# Side-chain chemistry of a minibinder against flagellar FliJ

The site on FliJ, a flagellar protein from Betaproteobacteria, is a long, mostly helical surface with aromatic and aliphatic side chains flanked by polar and charged ones. A binder must cover the hydrophobic parts while accommodating groups that would otherwise bond to water. All structures and binding effects described here are computed, and however plausible, they remain predictions.

Target sequence: MEQTMSDTIFSLLVDLAERERNTTSKRLADANAAVTTARAQLDMLERYLEDYQNRHGSRKPTTFGAETLRNFNAFILKLEAAITQQRRELAACEQGCNAVINAERAAQRKLLSFETMRDRRSEETRLLQQLNNRRLEDQAAANSAMRTRLPR

Starting 90-residue minibinder: RERREEREWLEEMMEDMAEFMAPLMRFWRRILRDADDDDDDDDDDDDDDDDDRRRRKGRTLTTTTRIGALFYEGFLLLFANFVDLVDDDD

Here is the predicted structure of the unmutated complex.
Amino acid sequence: MEQTMSDTIFSLLVDLAERERNTTSKRLADANAAVTTARAQLDMLERYLEDYQNRHGSRKPTTFGAETLRNFNAFILKLEAAITQQRRELAACEQGCNAVINAERAAQRKLLSFETMRDRRSEETRLLQQLNNRRLEDQAAANSAMRTRLPR
Amino acid sequence: RERREEREWLEEMMEDMAEFMAPLMRFWRRILRDADDDDDDDDDDDDDDDDDRRRRKGRTLTTTTRIGALFYEGFLLLFANFVDLVDDDD
């Protein structure tokens, strides 16, 4: 079956739009995974700090050596800075994910539009073929009826 | 007695850090395995999208390594304090 130039163009546009949609869908999945990973890392850090404060927050280190206190306090300060930085990284991941969501939605709308145009064009072609087939059947019936009347 | 309390506290902190580092190491190993699988899939045909994905994975790996280094360095400093306390007992 031969395709018209118009049918071929819409089929190509659907194929290209489907490939673009598949690409943006993969980008969205990757962006969501990055957000999930960044959130998990933040949760681990925050839970460690919270667990420490709950178990030792009322404990007063009145007898510890100055170096021990200094080393652990430095660690806690670095941990708090790491949590602050991880919150910034999570926010950046979420912003990147939002941009990809918009791109994926646009790709979905584009694909649907081209699919609708392709389907509408295919239905027009089918209807025209159906009308032409009925015209040929009507012509054959008329020819047969005329042949029956002529002899005699 | 007071030294015993500091030694016990140091042991508890070092155990807490080690317990945190174990799941972090598993998470880090998982990230490295995913990067190796992507390379095996011959995914270098689309440079722009692959570059963005590689940057995200590299940032995640760098962040995981930074967190691990933080806990490891804290662990080593507390261990040195612990060894000093044990040596004084001898």
């Amino acid at each position: 079956m031969e395709q018209t130039m118009s049918d071929t163009i819409f089929s190509l546009l659907v194929d290209l739009a489907e490939r673009e949609r598949n690409t943006t869908s993969k980008r969205l999945a990757d962006a969501n995974a990055a957000v999930t990973t960044a959130r998990a890392q933040l949760d681990m850090l925050e839970r460690y700090l919270e667990d420490y404060q709950n178990r030792h927050g009322s404990r007063k280190p009145t007898t510890f050596g100055a170096e021990t206190l200094r080393n652990f306090n430095a660690f806690i300060l670095k941990l708090e800075a790491a949590i602050t930085q991880q919150r910034r990284e999570l926010a950046a991941c979420e912003q990147g994910c939002n941009a990809v969501i918009n791109a994926e939605r646009a790709a979905q709308r584009k694909l649907l539009s081209f699919e609708t145009m392709r389907d509408r064009r295919s239905e027009e072609t089918r209807l025209l073929q159906q009308l032409n087939n009925r015209r040929l059947e009507d012509q054959a019936a008329a020819n047969s009826a005329m042949r029956t009347r002529l002899p005699r | 007695r007071e030294r015993r309390e500091e030694r016990e506290w140091l042991e508890e902190m070092m155990e807490d850090m080690a317990e945190f580092m174990a799941p972090l190491m598993r998470f880090w190993r998982r990230i490295l395995r995913d990067a190796d699988d992507d390379d095996d899939d011959d995914d270098d045909d689309d440079d722009d999208d692959d570059d963005d994905r590689r940057r995200r994975k590299g940032r995640t790996l760098t962040t995981t390594t930074r967190i691990g280094a933080l806990f490891y360095e804290g662990f080593l400093l507390l261990f040195a304090n612990f060894v000093d306390l044990v040596d004084d007992d001898d």

The binder meets the target with two helices. Every mutation is in the binder, and each candidate is built from and compared with the working design, the best one so far.

## Target Gln41 and the loop near Thr68

The first candidate changes threonine 60 to alanine and scores above the starting design. Thr60, in the second helix, only grazes target Thr37 and Gln41, whereas Ala60 hydrogen-bonds to Gln41 through its backbone. Binder Thr63 also settles against Gln41, although binder Asn81 loses a hydrogen bond to target Thr68. Removing the branched side chain probably lets Gln41 reach the backbone. This candidate becomes the working design.

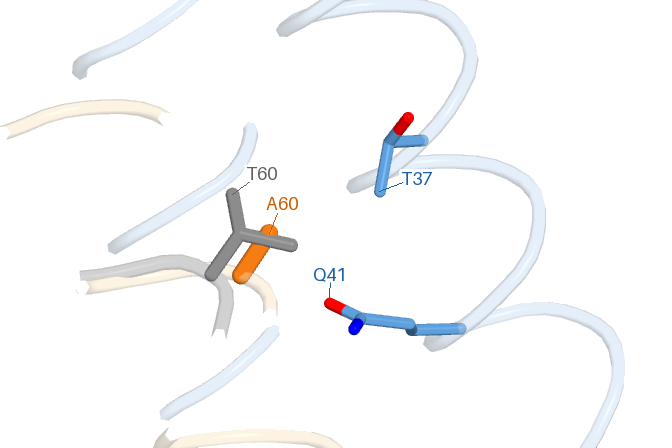
Threonine 60 to alanine near target Thr37 and Gln41, with the old side chain gray, the new one orange and target residues blue. Only one of the repeated predictions is pictured each time, with dashes for its possible hydrogen bonds; the discussion ignores those that don't recur across predictions.

Mutating glutamate 6 to tyrosine, phenylalanine 27 to valine and phenylalanine 71 to glutamine sharply decreases predicted affinity. No reliable binding geometry emerges. In the working design, Glu6 hydrogen-bonds to target Thr68 and the Gly65 backbone, Phe27 covers target Thr37, Ala40, Gln41 and Met44, and Phe71 meets target Tyr48, Phe75 and Leu79. With three patches altered together, the loss cannot be assigned to one.

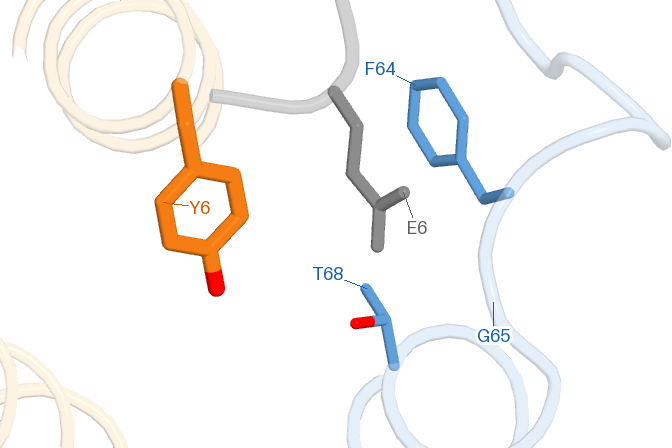
Glutamate 6 to tyrosine, overlaid on the earlier pose, with target Phe64, Gly65 and Thr68.

With glutamate 6 to arginine alone, the candidate scores far below the working design. Its placement on the target is again uncertain. Glu6, early in the first helix, lies against target Phe64 and Thr68 and offers a carboxylate that can accept hydrogen bonds from a backbone amide and a hydroxyl. Neither arginine nor tyrosine reproduces that group, which suggests that this loop needs a compact acceptor.

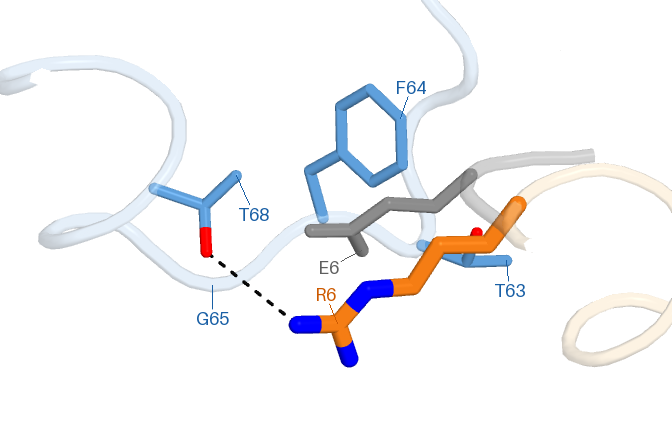
Glutamate 6 to arginine beside target Thr63, Phe64, Gly65 and Thr68.

## Along the binder's first helix

Changing methionine 13 to phenylalanine leaves predicted affinity about the same. The ring keeps methionine's contacts with target Tyr52, His56 and Phe72 and adds Phe75. Binder Trp9 gains neighbours, while binder Glu2 leaves target Thr63. This aromatic patch appears to accommodate extra bulk without rewarding it, and Met13 stays.

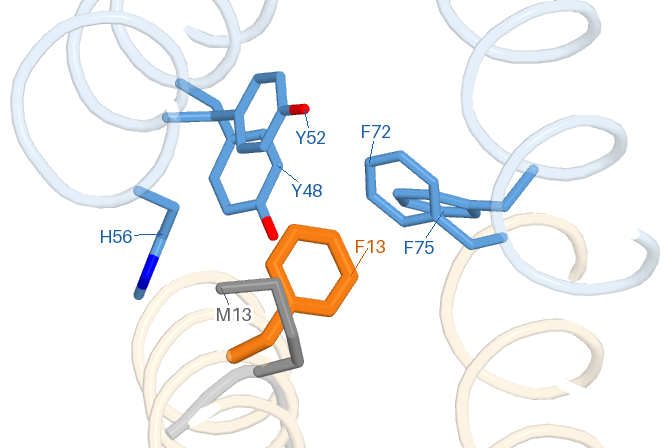
Methionine 13 to phenylalanine among target Tyr48, Tyr52, His56, Phe72 and Phe75.

A candidate carrying aspartate 34 to arginine scores level with the working design. Asp34 has no persistent partner, and the longer arginine merely brushes target Ala33 and Thr37. Neither is charged, which may be why the reversal matters little. It is not adopted here.

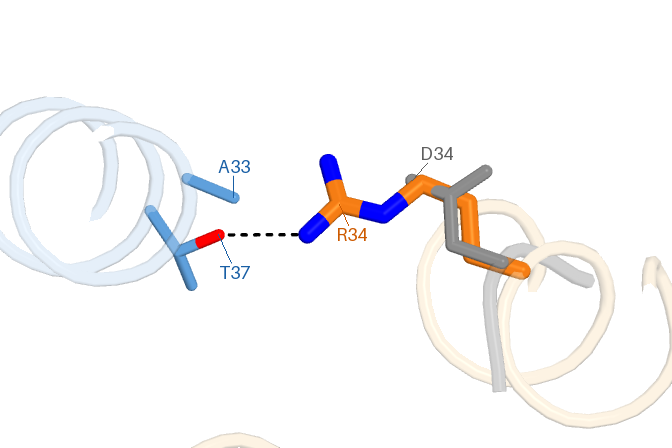
Aspartate 34 to arginine near target Ala33 and Thr37.

Predicted affinity decreases steeply with glutamate 12 to tyrosine, phenylalanine 27 to valine and phenylalanine 71 to methionine. Tyr12 rests against target Arg55, giving up glutamate's salt bridge to target Arg59 and its contact with His56. Val27 makes no lasting contact, and Met71 keeps target Phe75 and Leu79 but loses Tyr48. The bond from binder Ala60 to target Gln41 also disappears. Any of these losses could contribute.

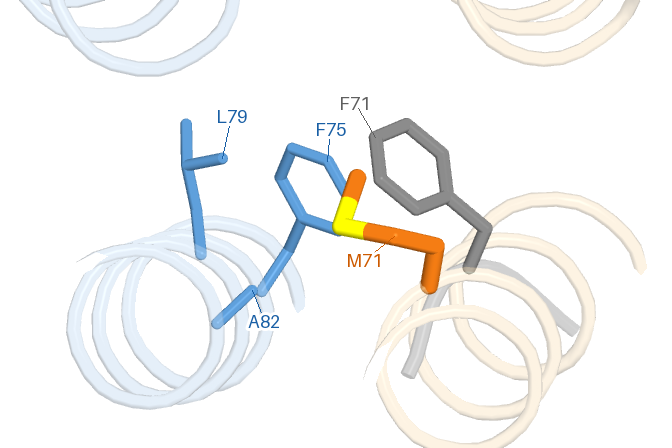
Phenylalanine 71 to methionine, with the old binder overlaid on the new pose, beside target Phe75, Leu79 and Ala82.

Shortening glutamate 5 to aspartate has no appreciable effect on predicted affinity. Both acids only skim target Phe64, so this position seems peripheral, unlike its neighbour Glu6. The working design keeps Glu5.

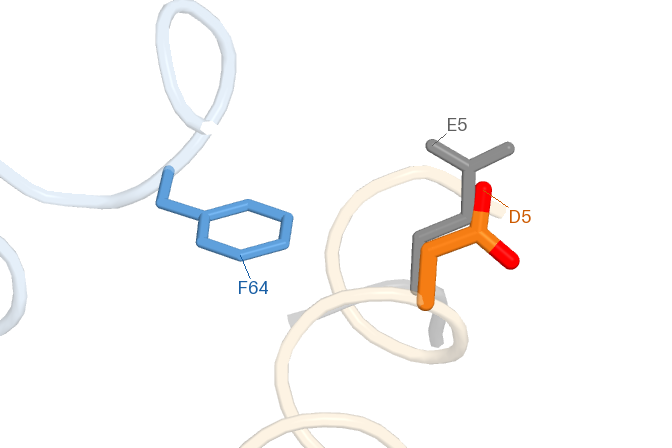
Glutamate 5 to aspartate next to target Phe64.

The combination of aspartate 16 to glycine, methionine 17 to proline and isoleucine 31 to glycine scores far below the working design. The complex cannot be modelled with confidence. The mutations remove Asp16's salt bridge to target Arg55, Met17's contact with target Phe75 and Ile31's light touch on target Thr37 and Gln41. Proline interrupts helical hydrogen bonding and glycine loosens helices, so the first helix itself may suffer.

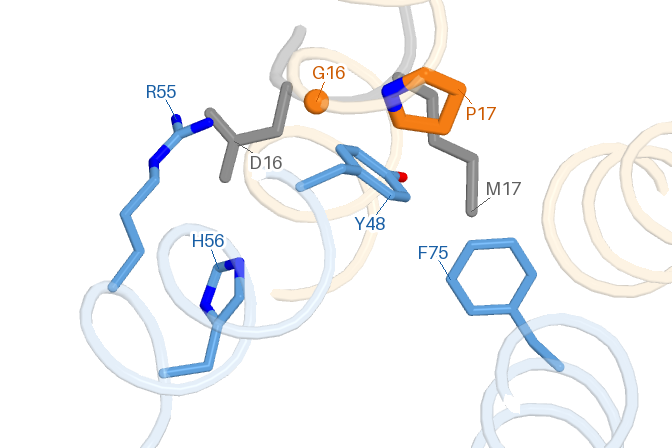
Methionine 17 to proline and aspartate 16 to glycine, with target Tyr48, Arg55, His56 and Phe75.

## Around target Asp30 and the adjoining helical surface

For arginine 53 to histidine, predicted affinity is essentially unchanged. Arg53, in the second helix, forms a salt bridge with target Asp30 but also sits near the positive target Lys26. Histidine still touches Asp30 and sheds both the attraction and the repulsion, which may cancel. Arg53 is retained.

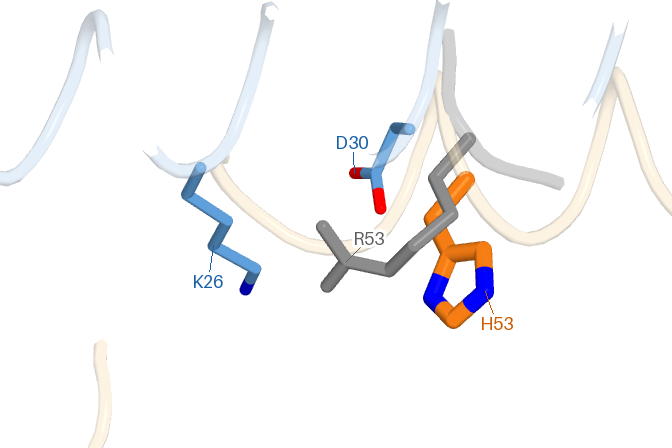
Arginine 53 to histidine beside target Lys26 and Asp30.

Together, methionine 13 to leucine, leucine 77 to aspartate and aspartate 87 to alanine score on a par with the working design. Leu13 holds target Tyr52 and Phe72 but loses His56. Asp77 lies against target Asn71, as leucine does, and position 87 stays clear of the target. Binder Asn81 regains its hydrogen bond to target Thr68. Position 13 again seems to accept another hydrophobic residue, though compensating effects are possible. None of the three is kept.

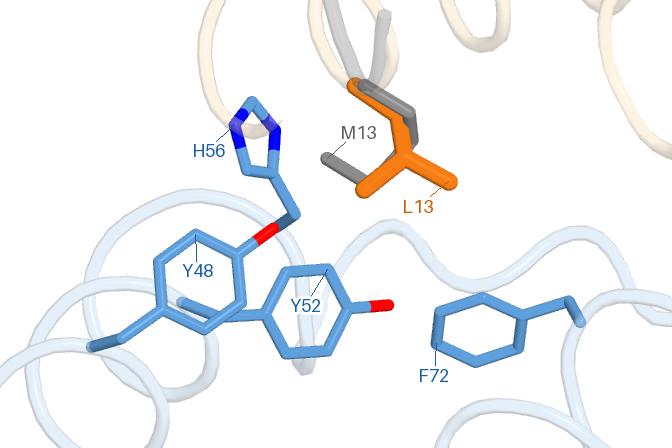
Methionine 13 to leucine with target Tyr48, Tyr52, His56 and Phe72.

Mutating phenylalanine 27 to leucine, aspartate 34 to arginine and arginine 56 to leucine increases predicted affinity. Leu27 touches target Thr37, Gln41 and Met44 more lightly than the ring does, while binder Pro23 now meets Met44 and binder Ile67 meets Gln41. Leu56 keeps arginine's contact with target Asp30 and adds Ala34, a natural partner for an aliphatic side chain. Arg34 again skims target Ala33 and Thr37. Since that mutation alone is neutral, the leucines are the likelier contributors, but neither is tested separately. All three enter the working design.

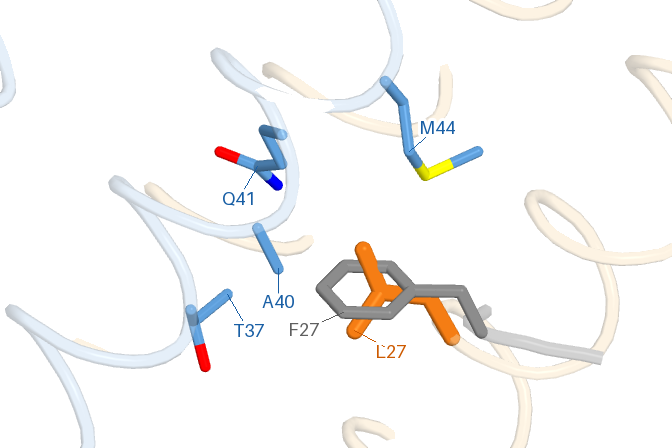
Phenylalanine 27 to leucine against target Thr37, Ala40, Gln41 and Met44.

## The second helix and the aromatic centre

With phenylalanine 71 to isoleucine, the candidate scores below the working design. Isoleucine retains target Leu79 but loses Tyr48 and Phe75, and binder Ala60, Thr63 and Ile67 all disengage from target Gln41. Hydrophobicity alone appears insufficient: the ring probably supplies the reach to span both target helices. The earlier glutamine and methionine candidates fit this reading, and Phe71 remains.

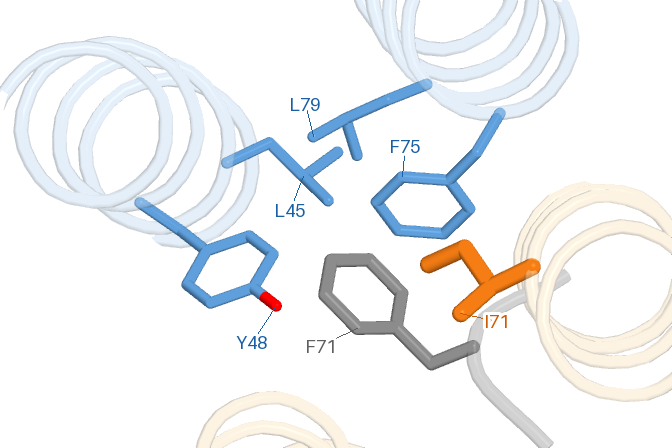
Phenylalanine 71 to isoleucine among target Leu45, Tyr48, Phe75 and Leu79.

Predicted affinity holds steady with threonine 63 to serine, leucine 77 to threonine and aspartate 84 to serine. Ser63 trades a firm contact with target Gln41 for glancing ones with Gln41, Gln86 and Glu89. Thr77 still meets target Asn71, and Ser84 removes a negative charge close to target Glu67. Small gains and losses may balance, and the set is not carried forward.

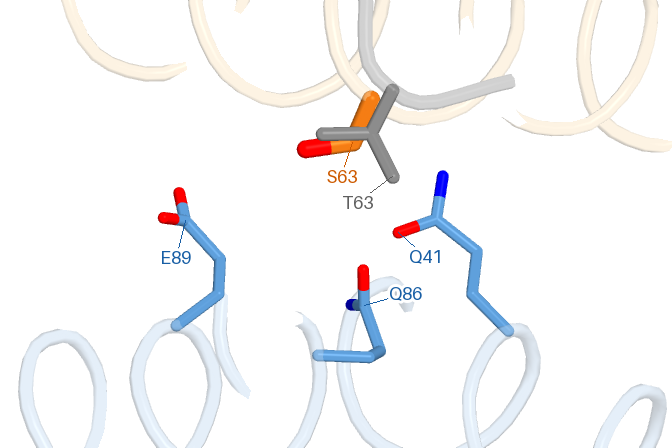
Threonine 63 to serine near target Gln41, Gln86 and Glu89.

On its own, leucine 77 to methionine scores about the same as the working design. Methionine contacts target Asn71, just as leucine, aspartate and threonine do, suggesting that this position has little chemical preference. Leu77 stays.

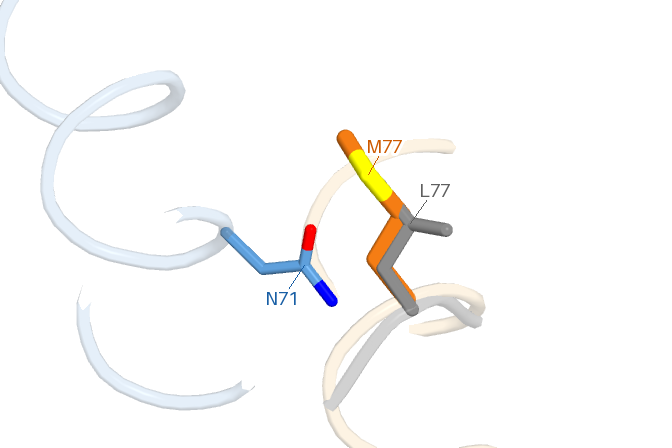
Leucine 77 to methionine beside target Asn71.

A large decrease in predicted affinity follows glutamate 5 to glutamine, methionine 17 to tyrosine and leucine 27 to asparagine. Gln5 drifts from the target loop, and Tyr17 still meets target Phe75. Asn27 hydrogen-bonds to target Gln41, but binder Ala60 and Thr63 lose their hold on that residue, and binder Pro23 leaves target Met44. Competition for Gln41 or crowding by the tyrosine could be responsible. The new polar contacts, including a salt bridge from binder Asp52 to target Arg27, do not compensate.

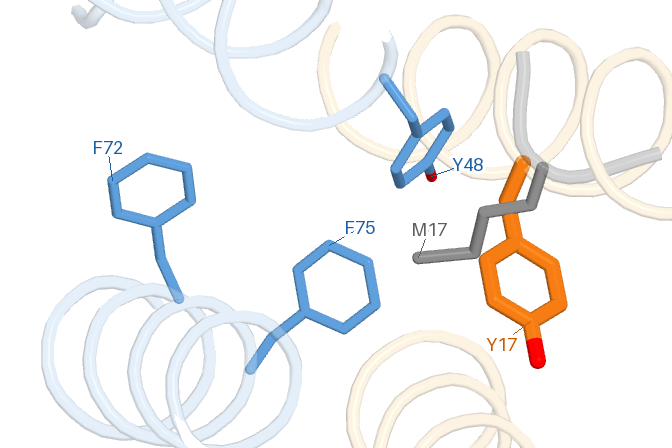
Methionine 17 to tyrosine with target Tyr48, Phe72 and Phe75.

The single mutation methionine 17 to tryptophan scores far below the working design. The prediction settles on no dependable arrangement, so new contacts cannot be read. Flexible methionine fits against target Phe75, where a rigid indole is probably too large. The proline and tyrosine candidates are consistent with a position sensitive to shape, although both carry other mutations.

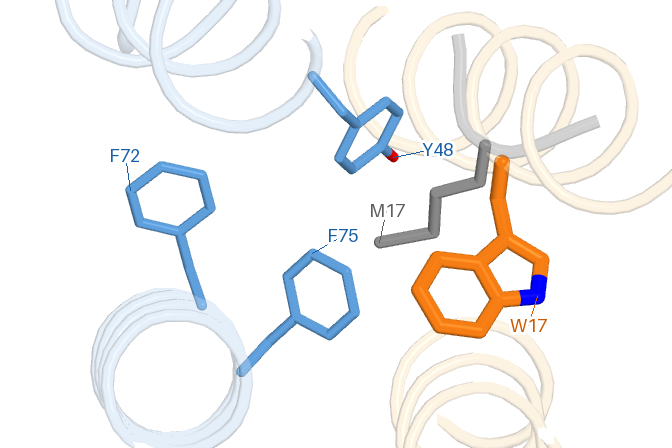
Methionine 17 to tryptophan with target Tyr48, Phe72 and Phe75.

## The assembled interface

The best design combines threonine 60 to alanine, phenylalanine 27 to leucine, aspartate 34 to arginine and arginine 56 to leucine. It scores far above the starting design, and its interface is predicted with confidence.

Final sequence: RERREEREWLEEMMEDMAEFMAPLMRLWRRILRRADDDDDDDDDDDDDDDDDRRRLKGRALTTTTRIGALFYEGFLLLFANFVDLVDDDD

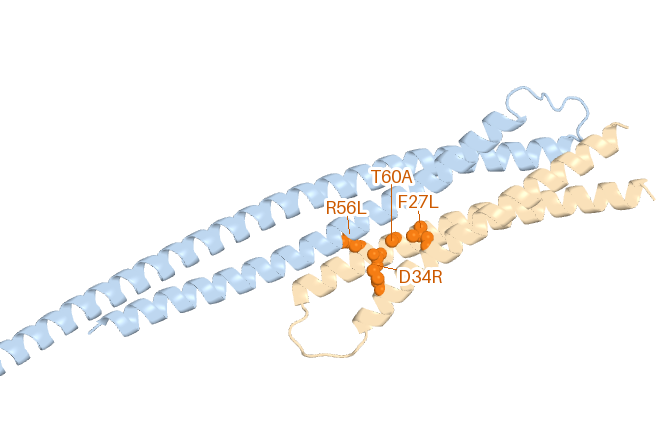
The final complex, with the target pale blue, the binder pale orange and the side chains that differ from the start as orange spheres.

The predictions favor a hydrophobic centre with an aromatic ring at binder position 71, facing target Tyr48, Phe75 and Leu79, and a slender, flexible side chain at 17. Position 13 accepts methionine, leucine or phenylalanine. Binder Trp9, Phe20, Ile67, Leu70 and Leu78 extend this surface, though none is varied here.

At one end, the models favor glutamate at binder position 6 to bond with target Gly65 and Thr68. Toward the other, they favor a small residue at 60 that leaves the backbone open to target Gln41, with leucines at 27 and 56 supported only in combination. Binder Glu12 and Asp16 pair with target Arg55 in the final model, while positions 5, 34, 53 and 77 appear tolerant.

The predictions argue against arginine at binder position 6, tryptophan at 17 and isoleucine at 71. Less directly, they also disfavor valine or asparagine at 27, helix-breaking residues in the first helix, and changes that pull the second helix away from target Gln41.